# A minibinder against a FabA/FabZ dehydratase from Weeksella

The target was a Weeksella beta-hydroxyacyl-(acyl-carrier-protein) dehydratase of the FabA/FabZ family, whose members act in bacterial fatty acid synthesis. Its site comprised an exposed strand edge and the neighboring helices and loops.

Target sequence: MAVLHKFYTVISNEEKTENSYQVLIELNKNHSIFEGHFPGNPVTPGVCMIQIIKELVEEITQQKWRLNKLSNVKFMAIINPQEHPILHISLDIQKYHNRLRVKGMTVYESVVALKLSAEFENSML

Starting 67-residue minibinder: ESEEVKAMKKNAEALLKGELPKDVGKDSAYSFGPQPEKEDKVLYKDPRIVIIARAKDAAITLRLSNN

All structures and binding effects here were computed, not measured, and reflect a model's judgment of the interface. Each variant was built from and compared with the template, the best design so far. Residues belong to the binder unless marked as the target's.

## The binder's loops and third strand

The substitution p.Gln35Met ranked better and entered the template. Neither glutamine nor methionine at this loop position kept a consistent contact with the target, so the contacts did not explain the gain.

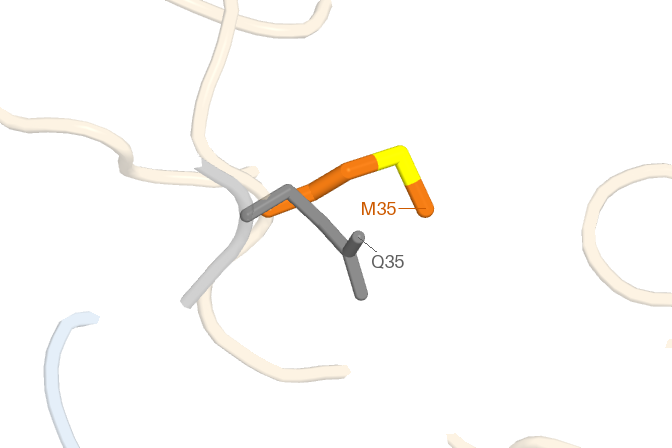
Close-up of p.Gln35Met, with the old side chain gray and the new one orange; target residues, blue elsewhere, are too distant to appear. Throughout, dashed lines are the polar contacts of just the one model drawn; the text counts only contacts that most of the models share.

With p.Ser31Met/p.Pro34Arg/p.Ser65Val, the design became far less likely to bind, by the model. Loop residue Ser31 had rested on target His37 and Pro45, and Pro34 on target Phe75, Met76 and Ala77, while strand residue Ser65 only grazed the site. No reliable binding arrangement remained. Longer side chains may have crowded the loop, but the substitutions were not separated.

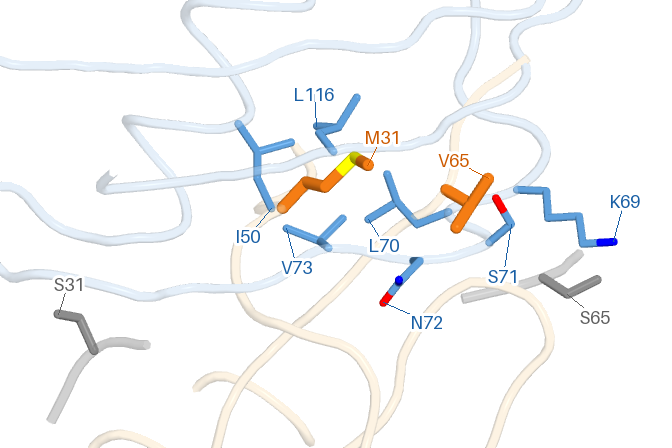
Overlay of p.Ser31Met/p.Ser65Val on the template pose, with target Ile50 and Lys69 to Val73.

The variant p.Gly25Asn/p.Asp27Asn/p.Leu62Lys ranked far worse, and its placement became uncertain. Loop residue Gly25 had made a backbone hydrogen bond with target Gly36, which Asp27 brushed. In the third strand, Leu62 had paired with the backbone of target Val73 and leaned on target Phe75. Lysine's charge would probably suit that nonpolar surface poorly, although the loop substitutions could also have contributed.

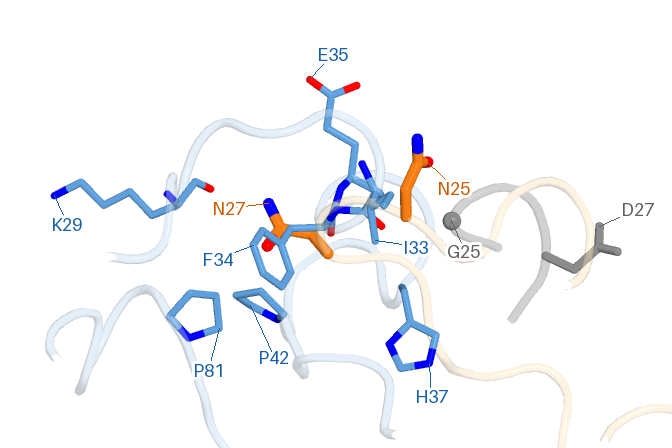
Overlay of p.Gly25Asn/p.Asp27Asn on the template pose, with target Ile33, Phe34, Glu35 and His37.

A large loss of affinity was expected for p.Pro21Leu/p.Ile60Thr/p.Leu64Tyr, which the model could not position reliably. All three original residues had made nonpolar contacts: loop residue Pro21 with target Val47, and strand residues Ile60 and Leu64 with target Phe75 and Leu70, also their backbone partners. No single substitution could be blamed.

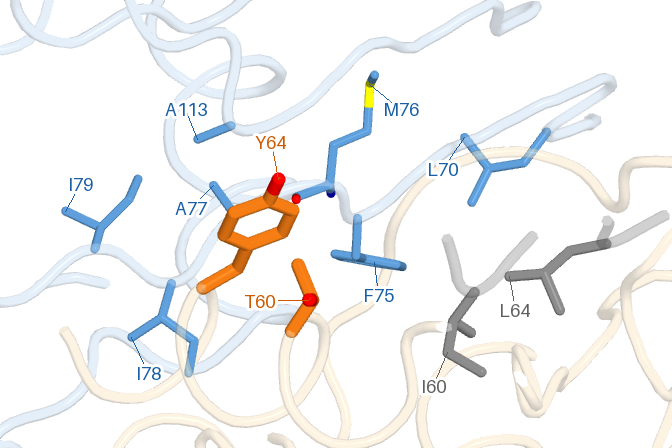
Overlay of p.Ile60Thr/p.Leu64Tyr on the template pose, with target Leu70 and Phe75 to Ile79.

On its own, p.Thr61Val ranked far worse and left no dependable complex. Strand residue Thr61 had only skimmed target Asn72, Val73 and Lys74. Valine keeps threonine's shape but trades its hydroxyl for a methyl, and such light contacts did not account for the drop.

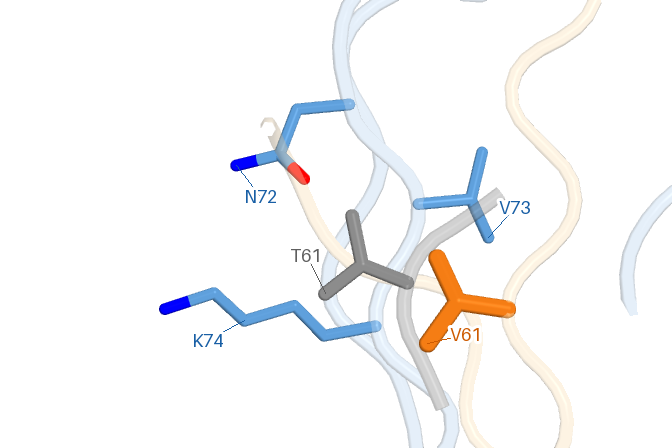
Overlay of p.Thr61Val on the template pose, beside target Asn72, Val73 and Lys74.

The model judged p.Leu20Asn far less likely to bind and found no convincing placement. From its loop, Leu20 had nestled among target Val3, Leu4, Val47 and Gln51. A polar amide probably could not repay the cost of shedding water against this largely hydrophobic patch.

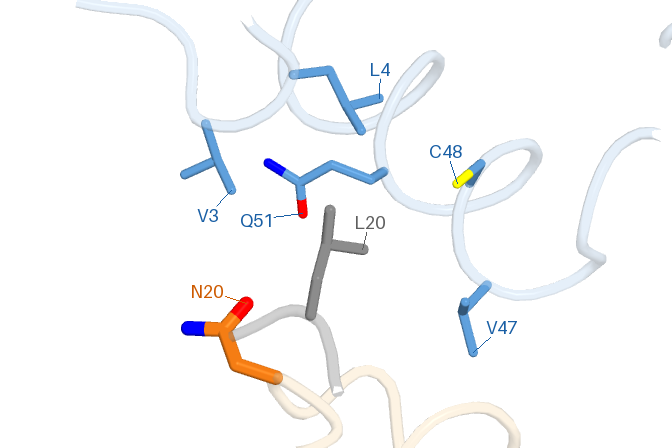
Overlay of p.Leu20Asn on the template pose, with target Val3, Leu4, Val47 and Gln51.

The substitution p.Ala59Val was expected to reduce affinity sharply. Strand residue Ala59 had lightly met target Lys74, Phe75 and Met76, whereas valine gave no trustworthy arrangement. There may have been too little room for a branched side chain.

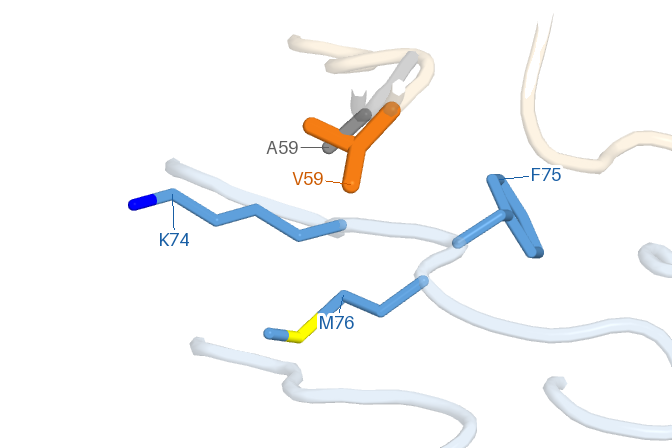
Close-up of p.Ala59Val beside target Lys74, Phe75 and Met76.

The substitution p.Val24Leu was expected to enhance affinity and was carried forward. This loop position kept its contacts with target Ile33 and Pro45 and now also reached target Val47. Leucine's extra carbon plausibly filled the hydrophobic surface more completely.

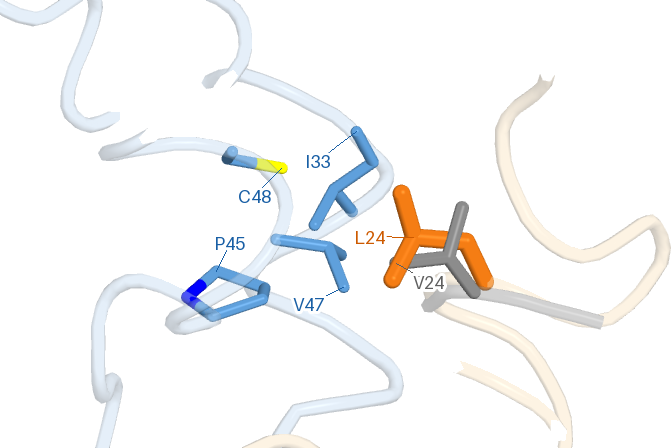
Close-up of p.Val24Leu among target Ile33, Pro45, Val47 and Cys48.

Repeated on the Leu24 template, p.Thr61Val again ranked far worse. Threonine's faint contacts with target Asn72 to Lys74 gave way to an uncertain placement, still without an evident cause.

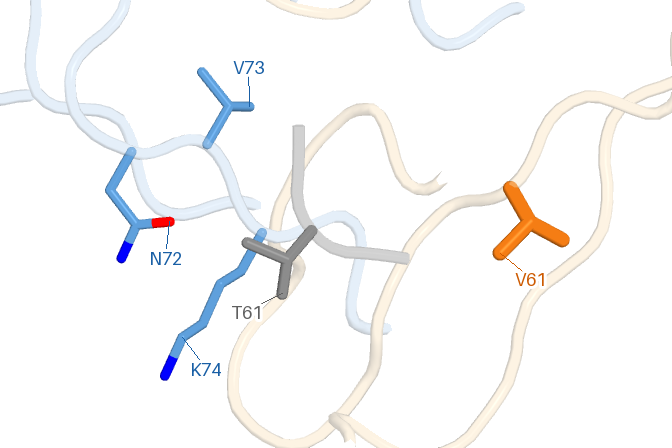
Overlay of p.Thr61Val on the Leu24 template's pose, beside target Asn72 to Lys74.

Taken alone, p.Leu64Tyr made binding far less likely, by the model, and the complex was no longer well defined. Leu64 had combined a backbone hydrogen bond with nonpolar packing at target Leu70. A bulky phenol ring may have been incompatible with that close strand pairing.

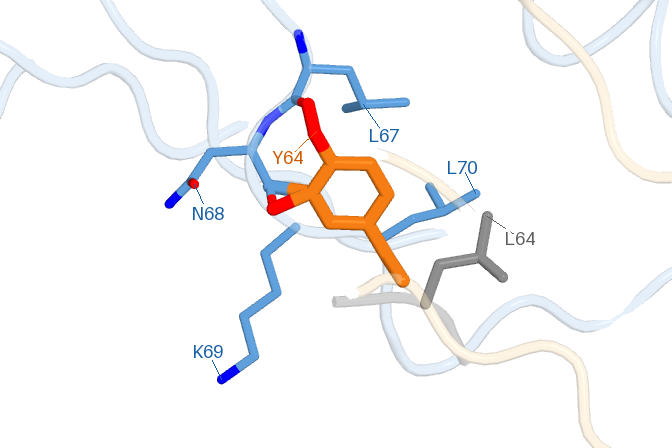
Close-up of p.Leu64Tyr beside target Leu67 to Leu70.

## Around target Gly36 and the strand edge

The variant p.Lys26Asn ranked far worse, with no reliable position on the target. Loop residue Lys26 had merely brushed target Gly36, so direct contacts offered little explanation.

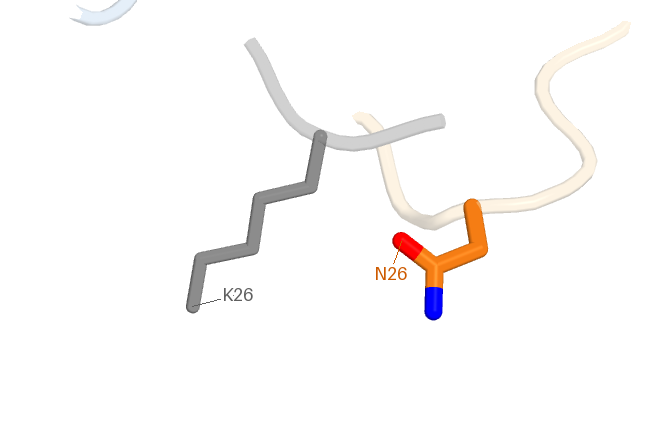
Overlay of p.Lys26Asn on the template pose, with no target residue near enough to draw.

Reduced affinity was expected for p.Asp27Gly. Its marginal contact with target Gly36 vanished, as did Ala29's hydrogen bond to target His37 and Ser31's contacts with target Pro45 and Gly46, although Leu62 gained contact with target Leu70. The neighboring losses suggested that aspartate helped shape the loop and that flexible glycine loosened it.

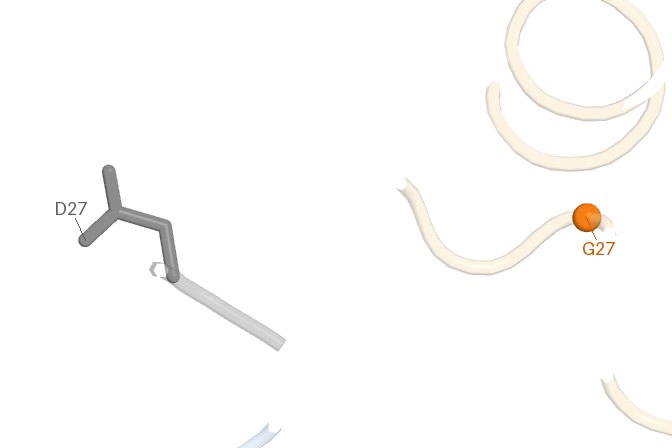
Close-up of p.Asp27Gly, with the old binder laid onto the new pose and no target residue in range.

The combination p.Gly33Gln/p.Asp57Pro/p.Thr61Val ranked better and became the template. In the loop, Gln33 reached target Val43 and Ile78, where glycine had made no lasting contact; Phe32 gained target Gly46, while Pro34 lost target Ile78. Pro57 gave up aspartate's slight contact with target Met76, and Val61 skimmed the same residues as threonine. Glutamine's reach or proline's stiffening of its loop may have helped, but neither was isolated. Valine's effect apparently depended on its companions.

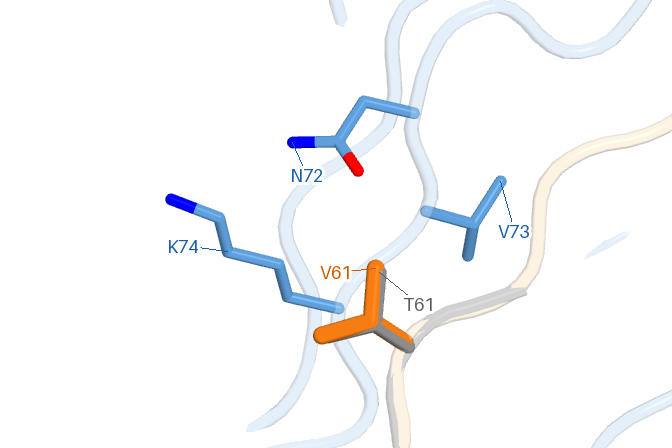
Close-up of p.Thr61Val from the combined variant, beside target Asn72, Val73 and Lys74.

## The surface around target Val47

By the model, p.Leu24Glu/p.Gly25Asp/p.Lys26Arg was far less likely to bind and had no clear docking position. Leu24 had lain against target Ile33, Pro45 and Cys48, while Gly25 bonded to the backbone of target Gly36 and Lys26 grazed it. Charge on a nonpolar patch and loss of glycine's backbone freedom were both plausible causes.

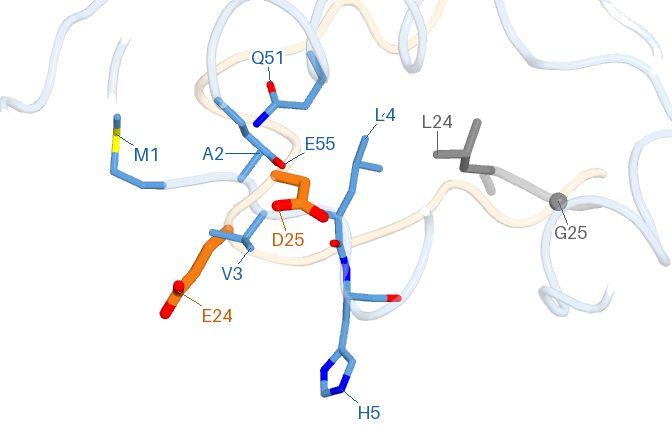
Overlay of p.Leu24Glu/p.Gly25Asp on the template pose, with target Met1 to His5, Gln51 and Glu55.

The variant p.Glu19Asp/p.Leu20Phe/p.Leu64Met ranked far worse. Positions 19 and 20 both lost touch with target Ala2. Phe20 added target Val3 and Cys48, while Leu24 lost the latter. Met64 preserved the interactions with target Leu70, which Leu62 also reached. The ring may have displaced Leu24, but these modest shifts did not clearly explain so large a decline.

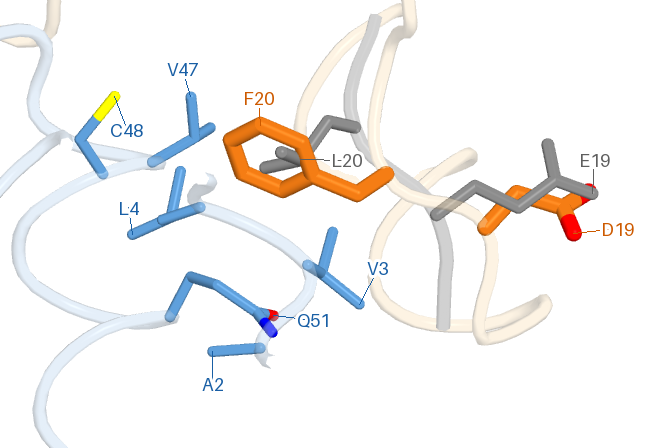
Close-up of p.Glu19Asp/p.Leu20Phe with target Ala2 to Leu4, Val47, Cys48 and Gln51.

For p.Asp27Trp, expected affinity fell steeply and no credible arrangement emerged. Aspartate had scarcely met target Gly36, so, as with glycine here, disturbed loop shape seemed likelier than a lost direct contact.

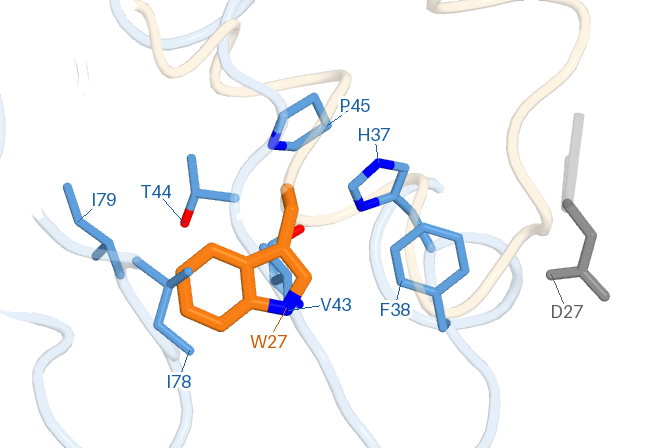
Overlay of p.Asp27Trp on the template pose, with target His37, Phe38, Val43 to Pro45 and Ile78.

The substitution p.Leu15Asn ranked far worse and left the binder's position in doubt. From the first helix, Leu15 had covered target Val47 and Ile50. As at position 20, asparagine was probably too polar for aliphatic partners.

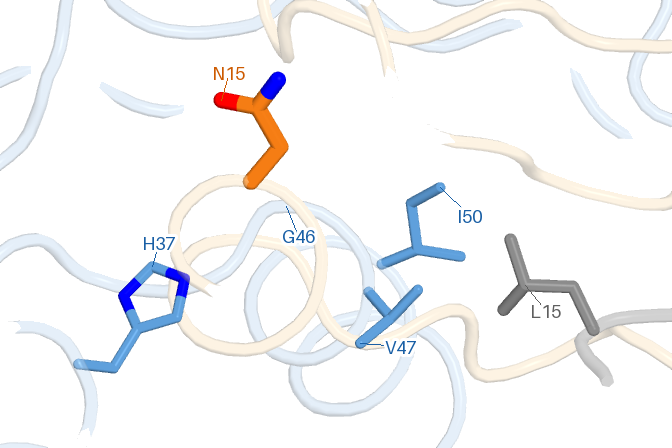
Overlay of p.Leu15Asn on the template pose, with target His37, Gly46, Val47 and Ile50.

With p.Asn11Trp, binding was far less likely, by the model. This helix position still touched target Val47, but Phe32 lost contact with target Gly46. The large indole may have disturbed neighboring packing without gaining a new partner.

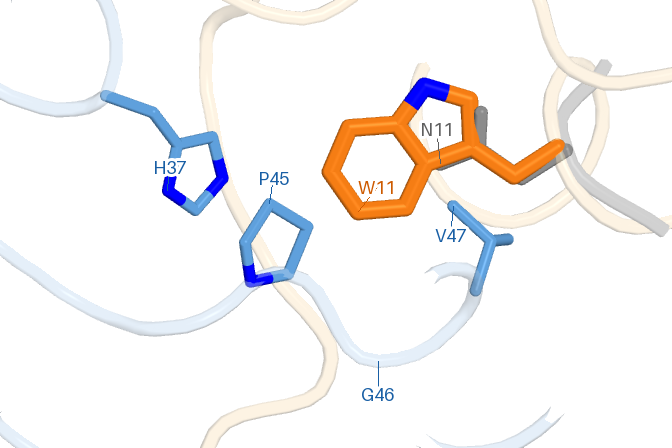
Close-up of p.Asn11Trp with target His37 and Pro45 to Val47.

## The whole interface

The best design carried p.Val24Leu/p.Gly33Gln/p.Gln35Met/p.Asp57Pro/p.Thr61Val. It ranked far better than the start, and its interface was predicted with confidence.

Final sequence: ESEEVKAMKKNAEALLKGELPKDLGKDSAYSFQPMPEKEDKVLYKDPRIVIIARAKPAAIVLRLSNN

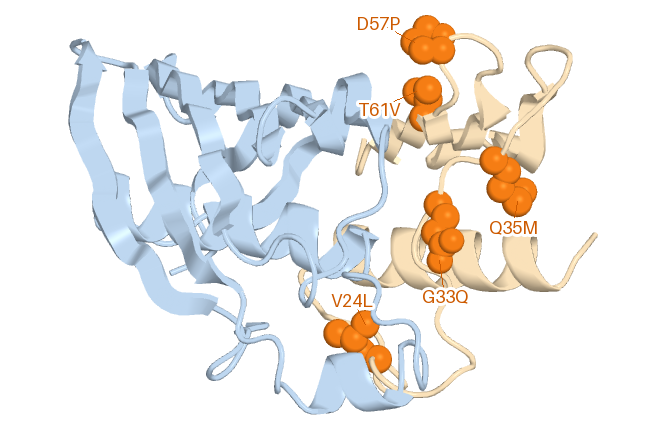
The final complex, with the target pale blue, the binder pale orange and side chains that differ from the start as orange spheres.

The predictions favored a binder strand pairing through Ile60, Leu62, Leu64 and Asn66 with the backbone of target Phe75, Val73, Leu70 and Asn68. Aliphatic side chains suited positions 60, 62 and 64, and small alanine suited 59. They also favored leucines at 15, 20 and 24 over the hydrophobic surface around target Val47. The preferred loop retained Gly25, Ala29 and Ser31 for hydrogen bonds to target Gly36, His37 and Gly46, while Phe32, Gln33 and Pro34 covered target Val43 and Phe75 to Ile78.

The predictions disfavored polar replacements for those leucines, added bulk at 11, 59 and 64, and Val61 without its companion substitutions. They also favored keeping Lys26 and Asp27, showing that a residue with little target contact was not necessarily free to change.